A binder for this site on 2-amino-4-hydroxy-6-hydroxymethyldihydropteridine pyrophosphokinase from Tateyamaria has to cover exposed aromatic rings while accommodating the acidic and basic side chains among them. The binding effects and structures described here all come from computation, and none has been measured.

Target sequence: MPQNQAKLVIALGSNKSSAVGSPAKILQKAIFRMEESGAVIRAQSRFFMTPAVPAGSGPDFVNAVVLLSATWSAPEAITRLHEIEADLGRRRKVRWEQRVVDLDLLAYGDVVRPDVATLRQWMDLPLDQQQESAPGQLLLPHPRMHERAFVLVPMAEVVPDWVHPITRRTVVEMRDSLPVEDLAAIMPFE

Starting minibinder, 64 residues: MVKLTKEEKRIFKIIYKYQTGLSISRSDRHLINDEDHQKFLEIIERIEENGVDVDEFAKELFAE

This is the structural model for those sequences.
């Protein structure tokens, strides 16, 4: 077995159907495509239903988190995730068509990219400023994962004890710090 | 030359990043609704109707 396997934590989300099927079927297929690409799924959360925000802005989401092992570098992981998104979402080849599935690299082991100071600056930006800036380089861990119930709830099912390298809190600690109403909105699917 | 309002710039930047993978965060989809996506498509149309390359427009916009 290769000794160079990395542990990747991937967030999955969908609120739109495609030719593959419902959001839940799309997530199942995305996981299958990751395995086809050489990943070994080490743990998989339940699927959760979450409301679109703001209220009435769209259909409910289905969210999940997976832990996988692969020999991919972090840039390779991003490329492979983007390829899966494109393949699963296409009904037509229209460049600006909305995506039907989001696959996010939350963490790549304990790696901080590009460095602690830069990542912390991004994490500290108000959301509106973060949204209007292009980072220019890969940021790891995901700079907003620690604030998101739809990430942390399923993530706690697969890597409850993972310690965020910046906040220095476990996934469970970060989840439990969120507002109760945000956590209550994240409901098991099925 | 295509001139965008402040709100149109915000919508374009957010959705362009989301659609092109310039953002490391695809989880921001909770902040992207169908109305804003439609406005994004209208902005794209304006850029293309003026003979401007969308990607070059974006590059300049983010450099501001």
């Amino acid at each position: 077995m290769p000794q160079n396997q990395a542990k990747l934590v991937i967030a999955l989300g969908s609120n739109k159907s495609s030719a593959v099927g419902s959001p839940a079927k799309i997530l199942q297929k995305a996981i299958f495509r990751m395995e086809e690409s050489g990943a070994v799924i080490r743990a998989q959360s339940r699927f959760f239903m979450t409301p679109a925000v703001p209220a009435g802005s769209g259909p409910d989401f289905v969210n999940a988190v997976v832990l996988l092992s692969a020999t991919w570098s972090a840039p390779e992981a991003i490329t492979r995730l983007h390829e899966i998104e494109a393949d699963l979402g296409r009904r037509r080849k229209v460049r600006w068509e909305q995506r039907v599935v989001d696959l996010d690299l939350l963490a790549y082991g304990d790696v901080v990219r590009p460095d602690v100071a830069t990542l912390r600056q991004w994490m500290d930006l108000p959301l509106d400023q973060q949204q209007e800036s292009a980072p220019g380089q890969l940021l790891l861990p995901h700079p907003r994962m620690h604030e998101r119930a739809f990430v942390l709830v399923p993530m706690a099912e697969v890597v409850p004890d993972w310690v965020h390298p910046i906040t220095r809190r476990t996934v469970v600690e970060m989840r439990d710090s969120l507002p109760v109403e945000d956590l209550a909105a994240i409901m098991p699917f099925e | 030359m295509v001139k965008l309002t402040k709100e149109e710039k915000r919508i374009f930047k957010i959705i362009y990043k989301y659609q092109t993978g310039l953002s490391i965060s695809r989880s921001d989809r909770h902040l992207i609704n169908d109305e804003d996506h439609q406005k994004f498509l209208e902005i794209i149309e304006r850029i293309e109707e003026n003979g401007v390359d969308v990607d070059e427009f974006a590059k300049e916009l983010f450099a501001e």

Binder helices 1, 3 and 4 surround target W96, while helix 2 runs past target F61, D104 and F150. Each trial makes one replacement in the running best, initially this starting design, and only improvements carry forward.

L31Q is predicted to leave the complex unchanged. Binder L31, in helix 2, rests against target L127, whereas glutamine only grazes target V53. The leucine contact seems to be worth little.

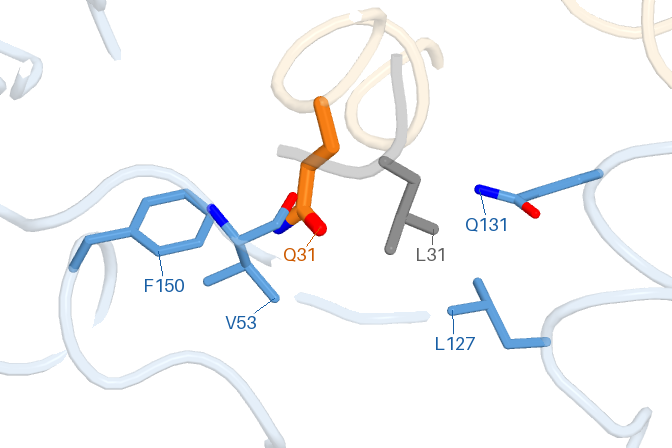
L31Q near target V53, L127 and F150, with the old side chain gray, the new one orange and target residues blue. Only one of the repeated predictions is pictured each time, with dashes for its possible hydrogen bonds; the text counts only contacts that most of the models share.

With L31E, the complex is expected to form about as readily. Glutamate trades the L127 contact for a hydrogen bond to target Q131 and a salt bridge to target R148, which may only repay the cost of desolvating it.

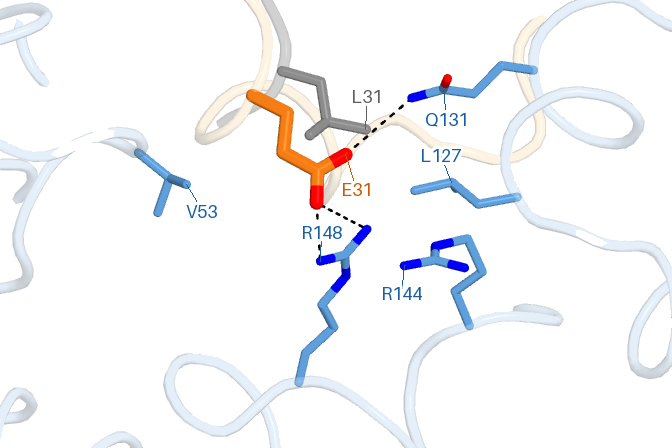
L31E with target L127, Q131 and R148.

Under R29Y, predicted binding is essentially unaffected. This helix 2 position loses its salt bridge to target D102, keeps target F61 and gains target F150. The added aromatic contact may offset the lost charge pair.

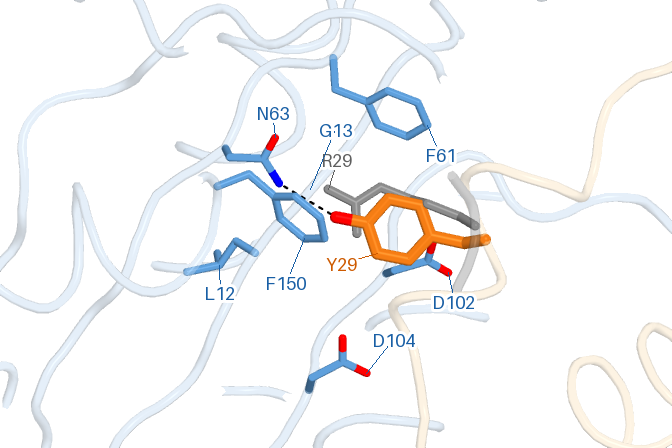
R29Y with target F61, D102 and F150.

The G21T variant shows unchanged binding in the model. Glycine and threonine both merely brush target H82 from the loop after helix 1, so the added side chain finds little to grip.

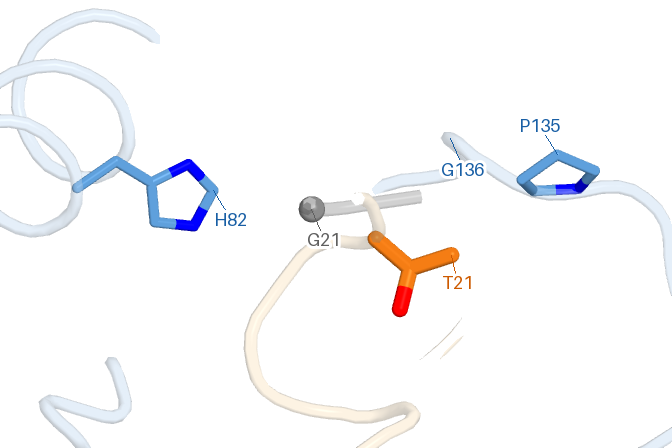
G21T with target H82, P135 and G136.

R26N, for its part, is predicted to bind about the same. Binder R26, in helix 2, hydrogen-bonds to target H82 and D104 and pairs with target E85, while asparagine holds no lasting contact. Relief of repulsion from target R99 might compensate, but the contacts do not really explain this tolerance.

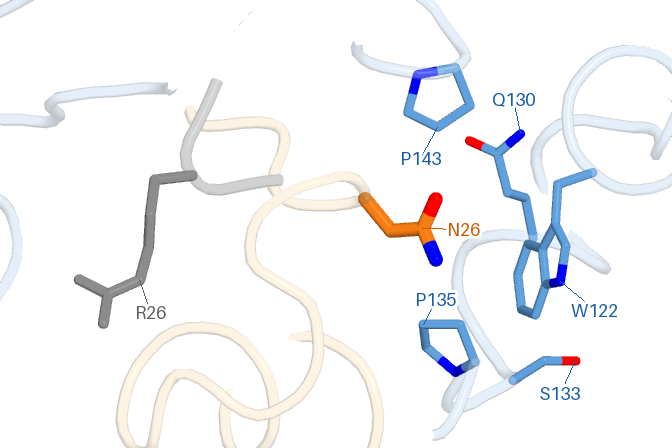
R26N with target W122, Q130 and P143, the old binder laid onto the new pose.

For D28T, the predicted outlook is neutral. Helix 2 loses a salt bridge to target R148, and threonine makes no persistent contact instead. That charge pair appears dispensable here.

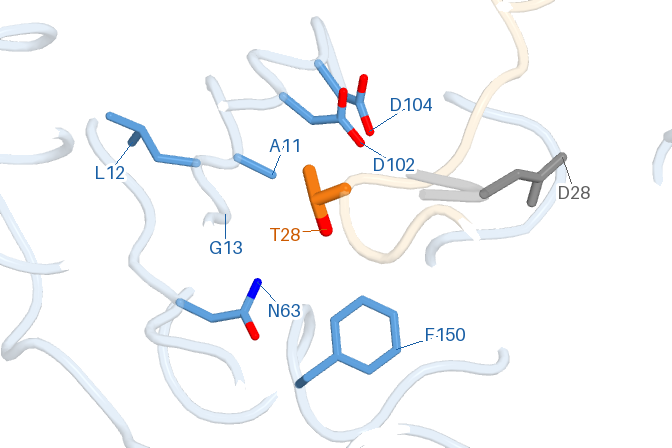
D28T with target N63, D104 and F150, the old binder laid onto the new pose.

I24T is predicted to stabilize the complex, and it becomes the running best. Early in helix 2, isoleucine lies against target L138, L139 and P143. Threonine gives up L138 but reaches target H142, forming a hydrogen bond through its own backbone. Binder R26 also gains contact with target E85 and L103, so the smaller side chain may let the helix seat more closely.

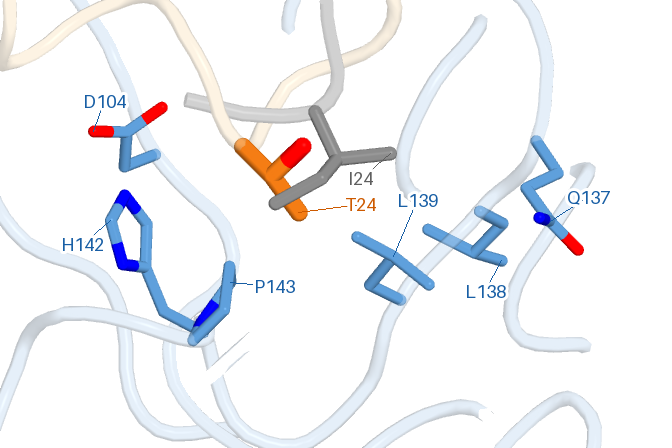
I24T with target L138, L139, H142 and P143.

With S27R, the complex is expected to form less readily. Binder S27, in helix 2, now hydrogen-bonds to target D104, H142 and R148, and arginine retains only the contact with target F150. The niche probably suits a small hydroxyl better than a long cation, despite the nearby aspartate.

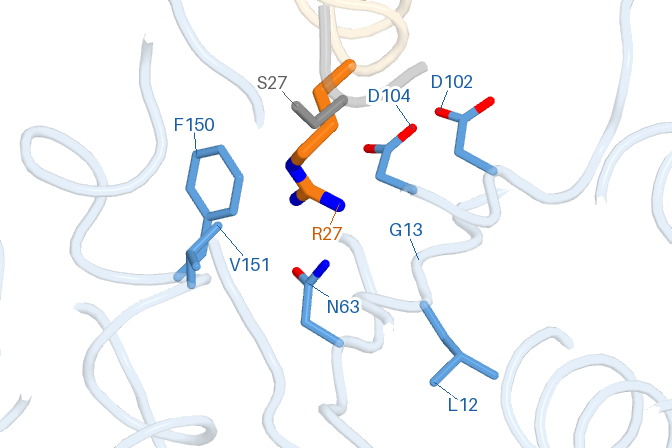
S27R with target D102, D104 and F150.

Under R26K, predicted binding is worse. Lysine preserves the salt bridge to target E85 and the unfavorable proximity to R99, but loses the H82 hydrogen bond and the contacts along D102 to D104. Charge alone seems insufficient, though asparagine was tolerated before I24T, so arginine's value may depend on how the helix sits.

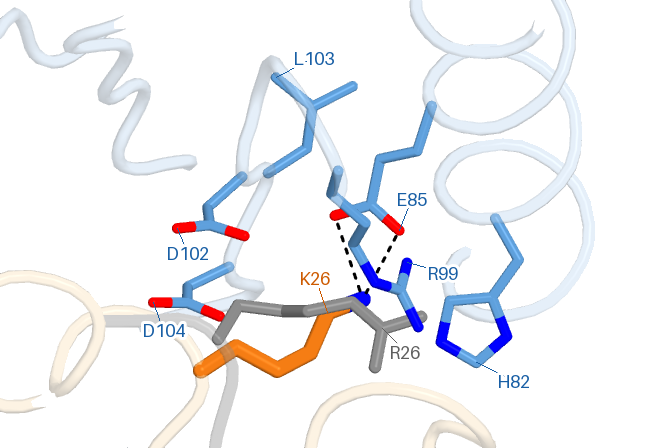
R26K with target H82, E85, R99 and D104.

The V54A variant shows unchanged binding in the model. Shortening this helix 4 side chain nearly removes its contact with target W96, suggesting that it is a minor part of the ring's enclosure.

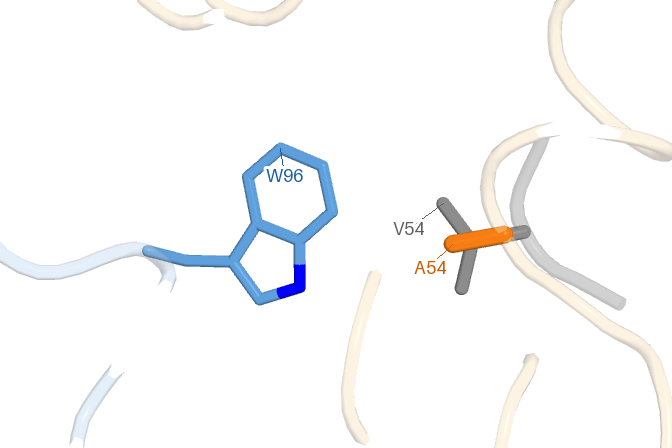
V54A with target W96.

F62Y is predicted to bind better, and it joins I24T in the running best. Both rings lie from helix 4 against target S133, A134 and P135. Tyrosine drops a contact with target E132, while binder K17 gains one with A134. No hydrogen bond from the new hydroxyl appears, so the cause of the gain is unclear.

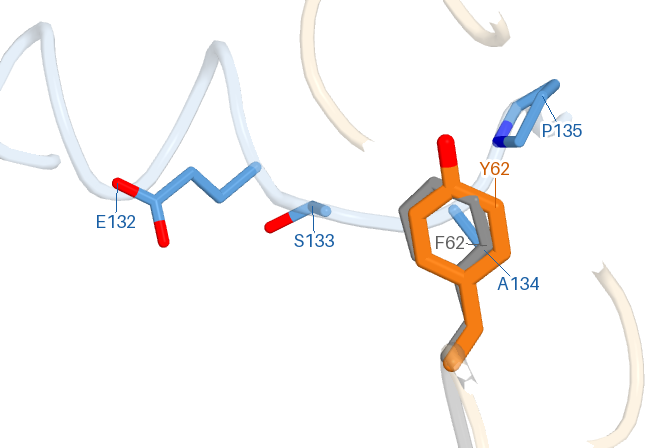
F62Y with target E132, S133, A134 and P135.

For Y62V, the predicted outlook is negative. Valine loses hold of the target's S133 to P135 loop, and binder Y16 and K17 lose P135 too. It is presumably too short to stand in for the ring.

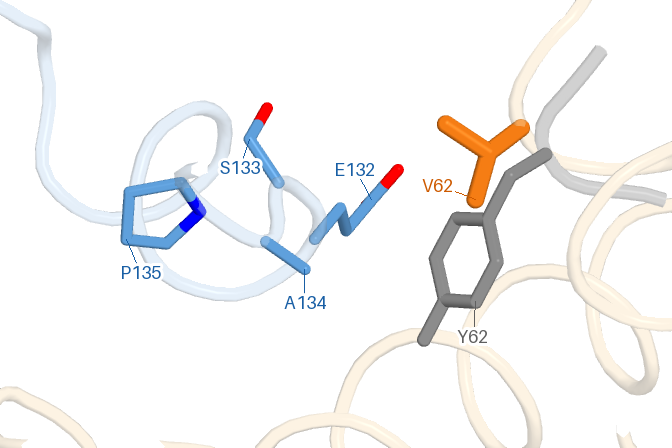
Y62V with target S133, A134 and P135.

Y62D is predicted to destabilize the complex. Aspartate gives up the same loop contacts, and gains elsewhere do not compensate. Since both a short nonpolar and a short charged residue fall behind, the missing ring is the likeliest cause.

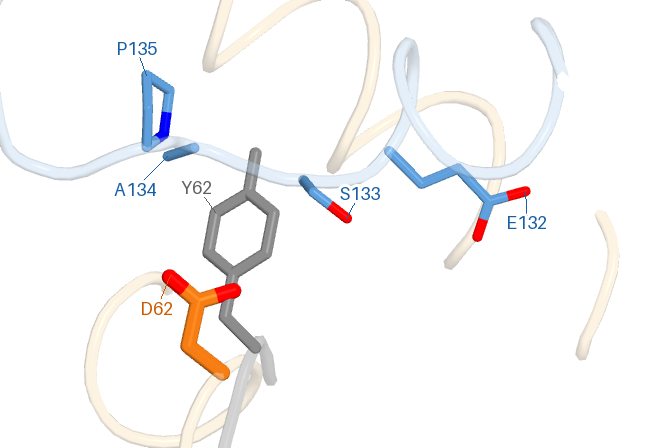
Y62D with target S133, A134 and P135.

With L31W, the complex is expected to form more readily, and the running best takes this replacement as well. Tryptophan keeps leucine's contact with target L127 and extends to V53, R148 and F150. The broad indole plausibly fills space that leucine, glutamine and glutamate leave open.

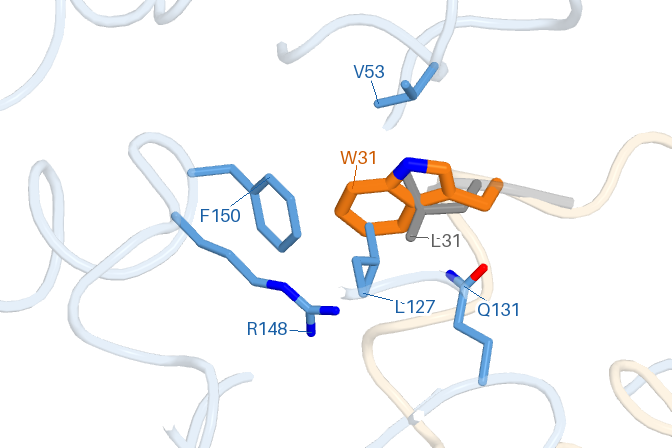
L31W with target V53, L127, R148 and F150.

Under L22D, predicted binding is about the same. Binder L22, in the loop before helix 2, leans on target Q137 and L138, which aspartate only skims. The position may be exposed enough to accept a charge.

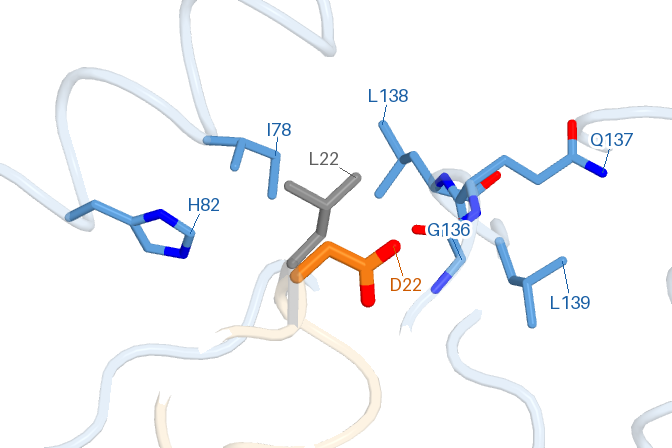
L22D with target H82, Q137 and L138.

The F40L variant shows far poorer binding in the model. Binder F40, in helix 3, sits against target W96, and leucine hardly reaches it. Binder K17 and R26 also lose contacts, which suggests that the phenyl ring both cradles the tryptophan and helps position the wider interface.

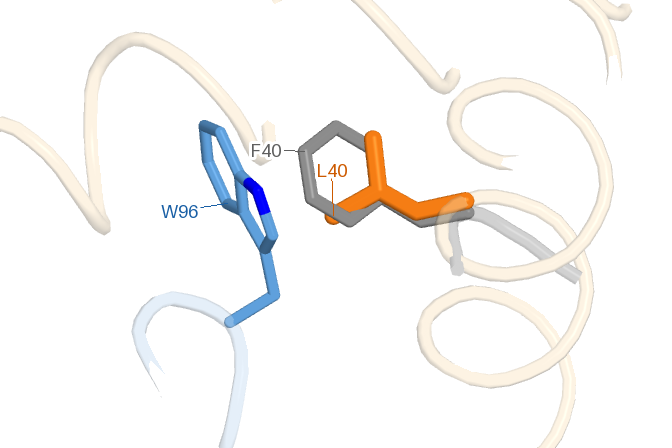
F40L with target W96.

H30M is predicted to bind worse. Methionine preserves this helix 2 position's contacts with target F61 and F150 and its backbone hydrogen bond with V53, but loses histidine's hydrogen bonds to target T50 and N63. Nonpolar bulk apparently cannot make up for them.

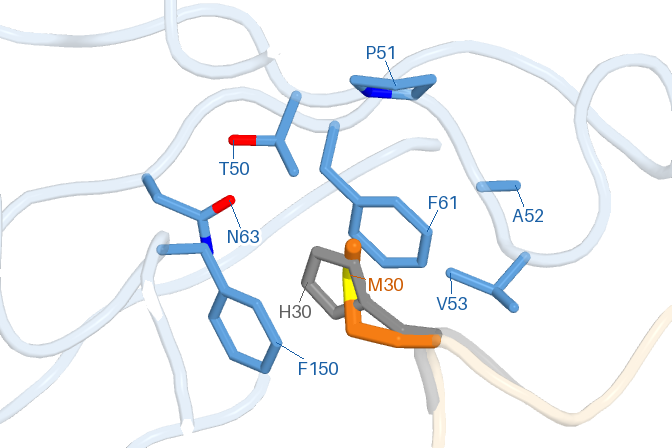
H30M with target T50, V53, F61, N63 and F150.

The best design overall is I24T+F62Y+L31W. It is predicted to bind far better than the starting design, and its modelled interface is confident.

Final sequence: MVKLTKEEKRIFKIIYKYQTGLSTSRSDRHWINDEDHQKFLEIIERIEENGVDVDEFAKELYAE

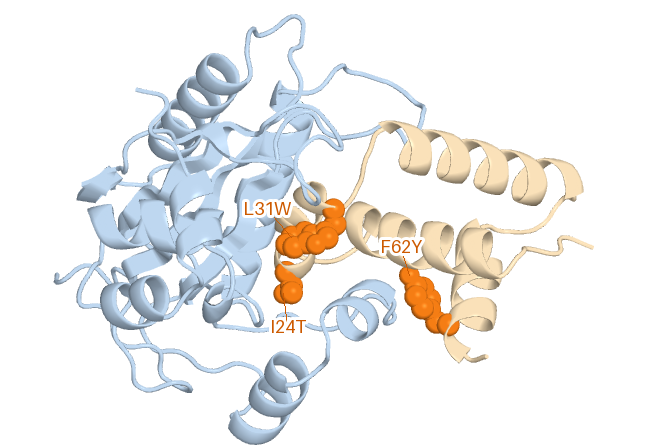
The final complex, with the target pale blue, the binder pale orange and the side chains of I24T+F62Y+L31W as orange spheres.

The predictions favor aromatic binder side chains at three places: phenylalanine at 40 against target W96, tyrosine at 62 along target S133 to P135, and tryptophan at 31 across target V53, L127, R148 and F150. The rest of helix 2 calls for well-fitted polar groups: threonine at 24 beside target H142, serine at 27 among target D104, H142 and R148, and histidine at 30 facing target T50 and N63. With T24 present, arginine is preferred to lysine at 26.

Binder positions 21, 22, 28, 29 and 54 tolerate the one replacement tried at each, and an added salt bridge at 31 brings no predicted benefit. The changes to avoid are swapping the rings at 40 or 62 for smaller side chains, crowding position 27, and removing the side-chain hydrogen bonds at 30.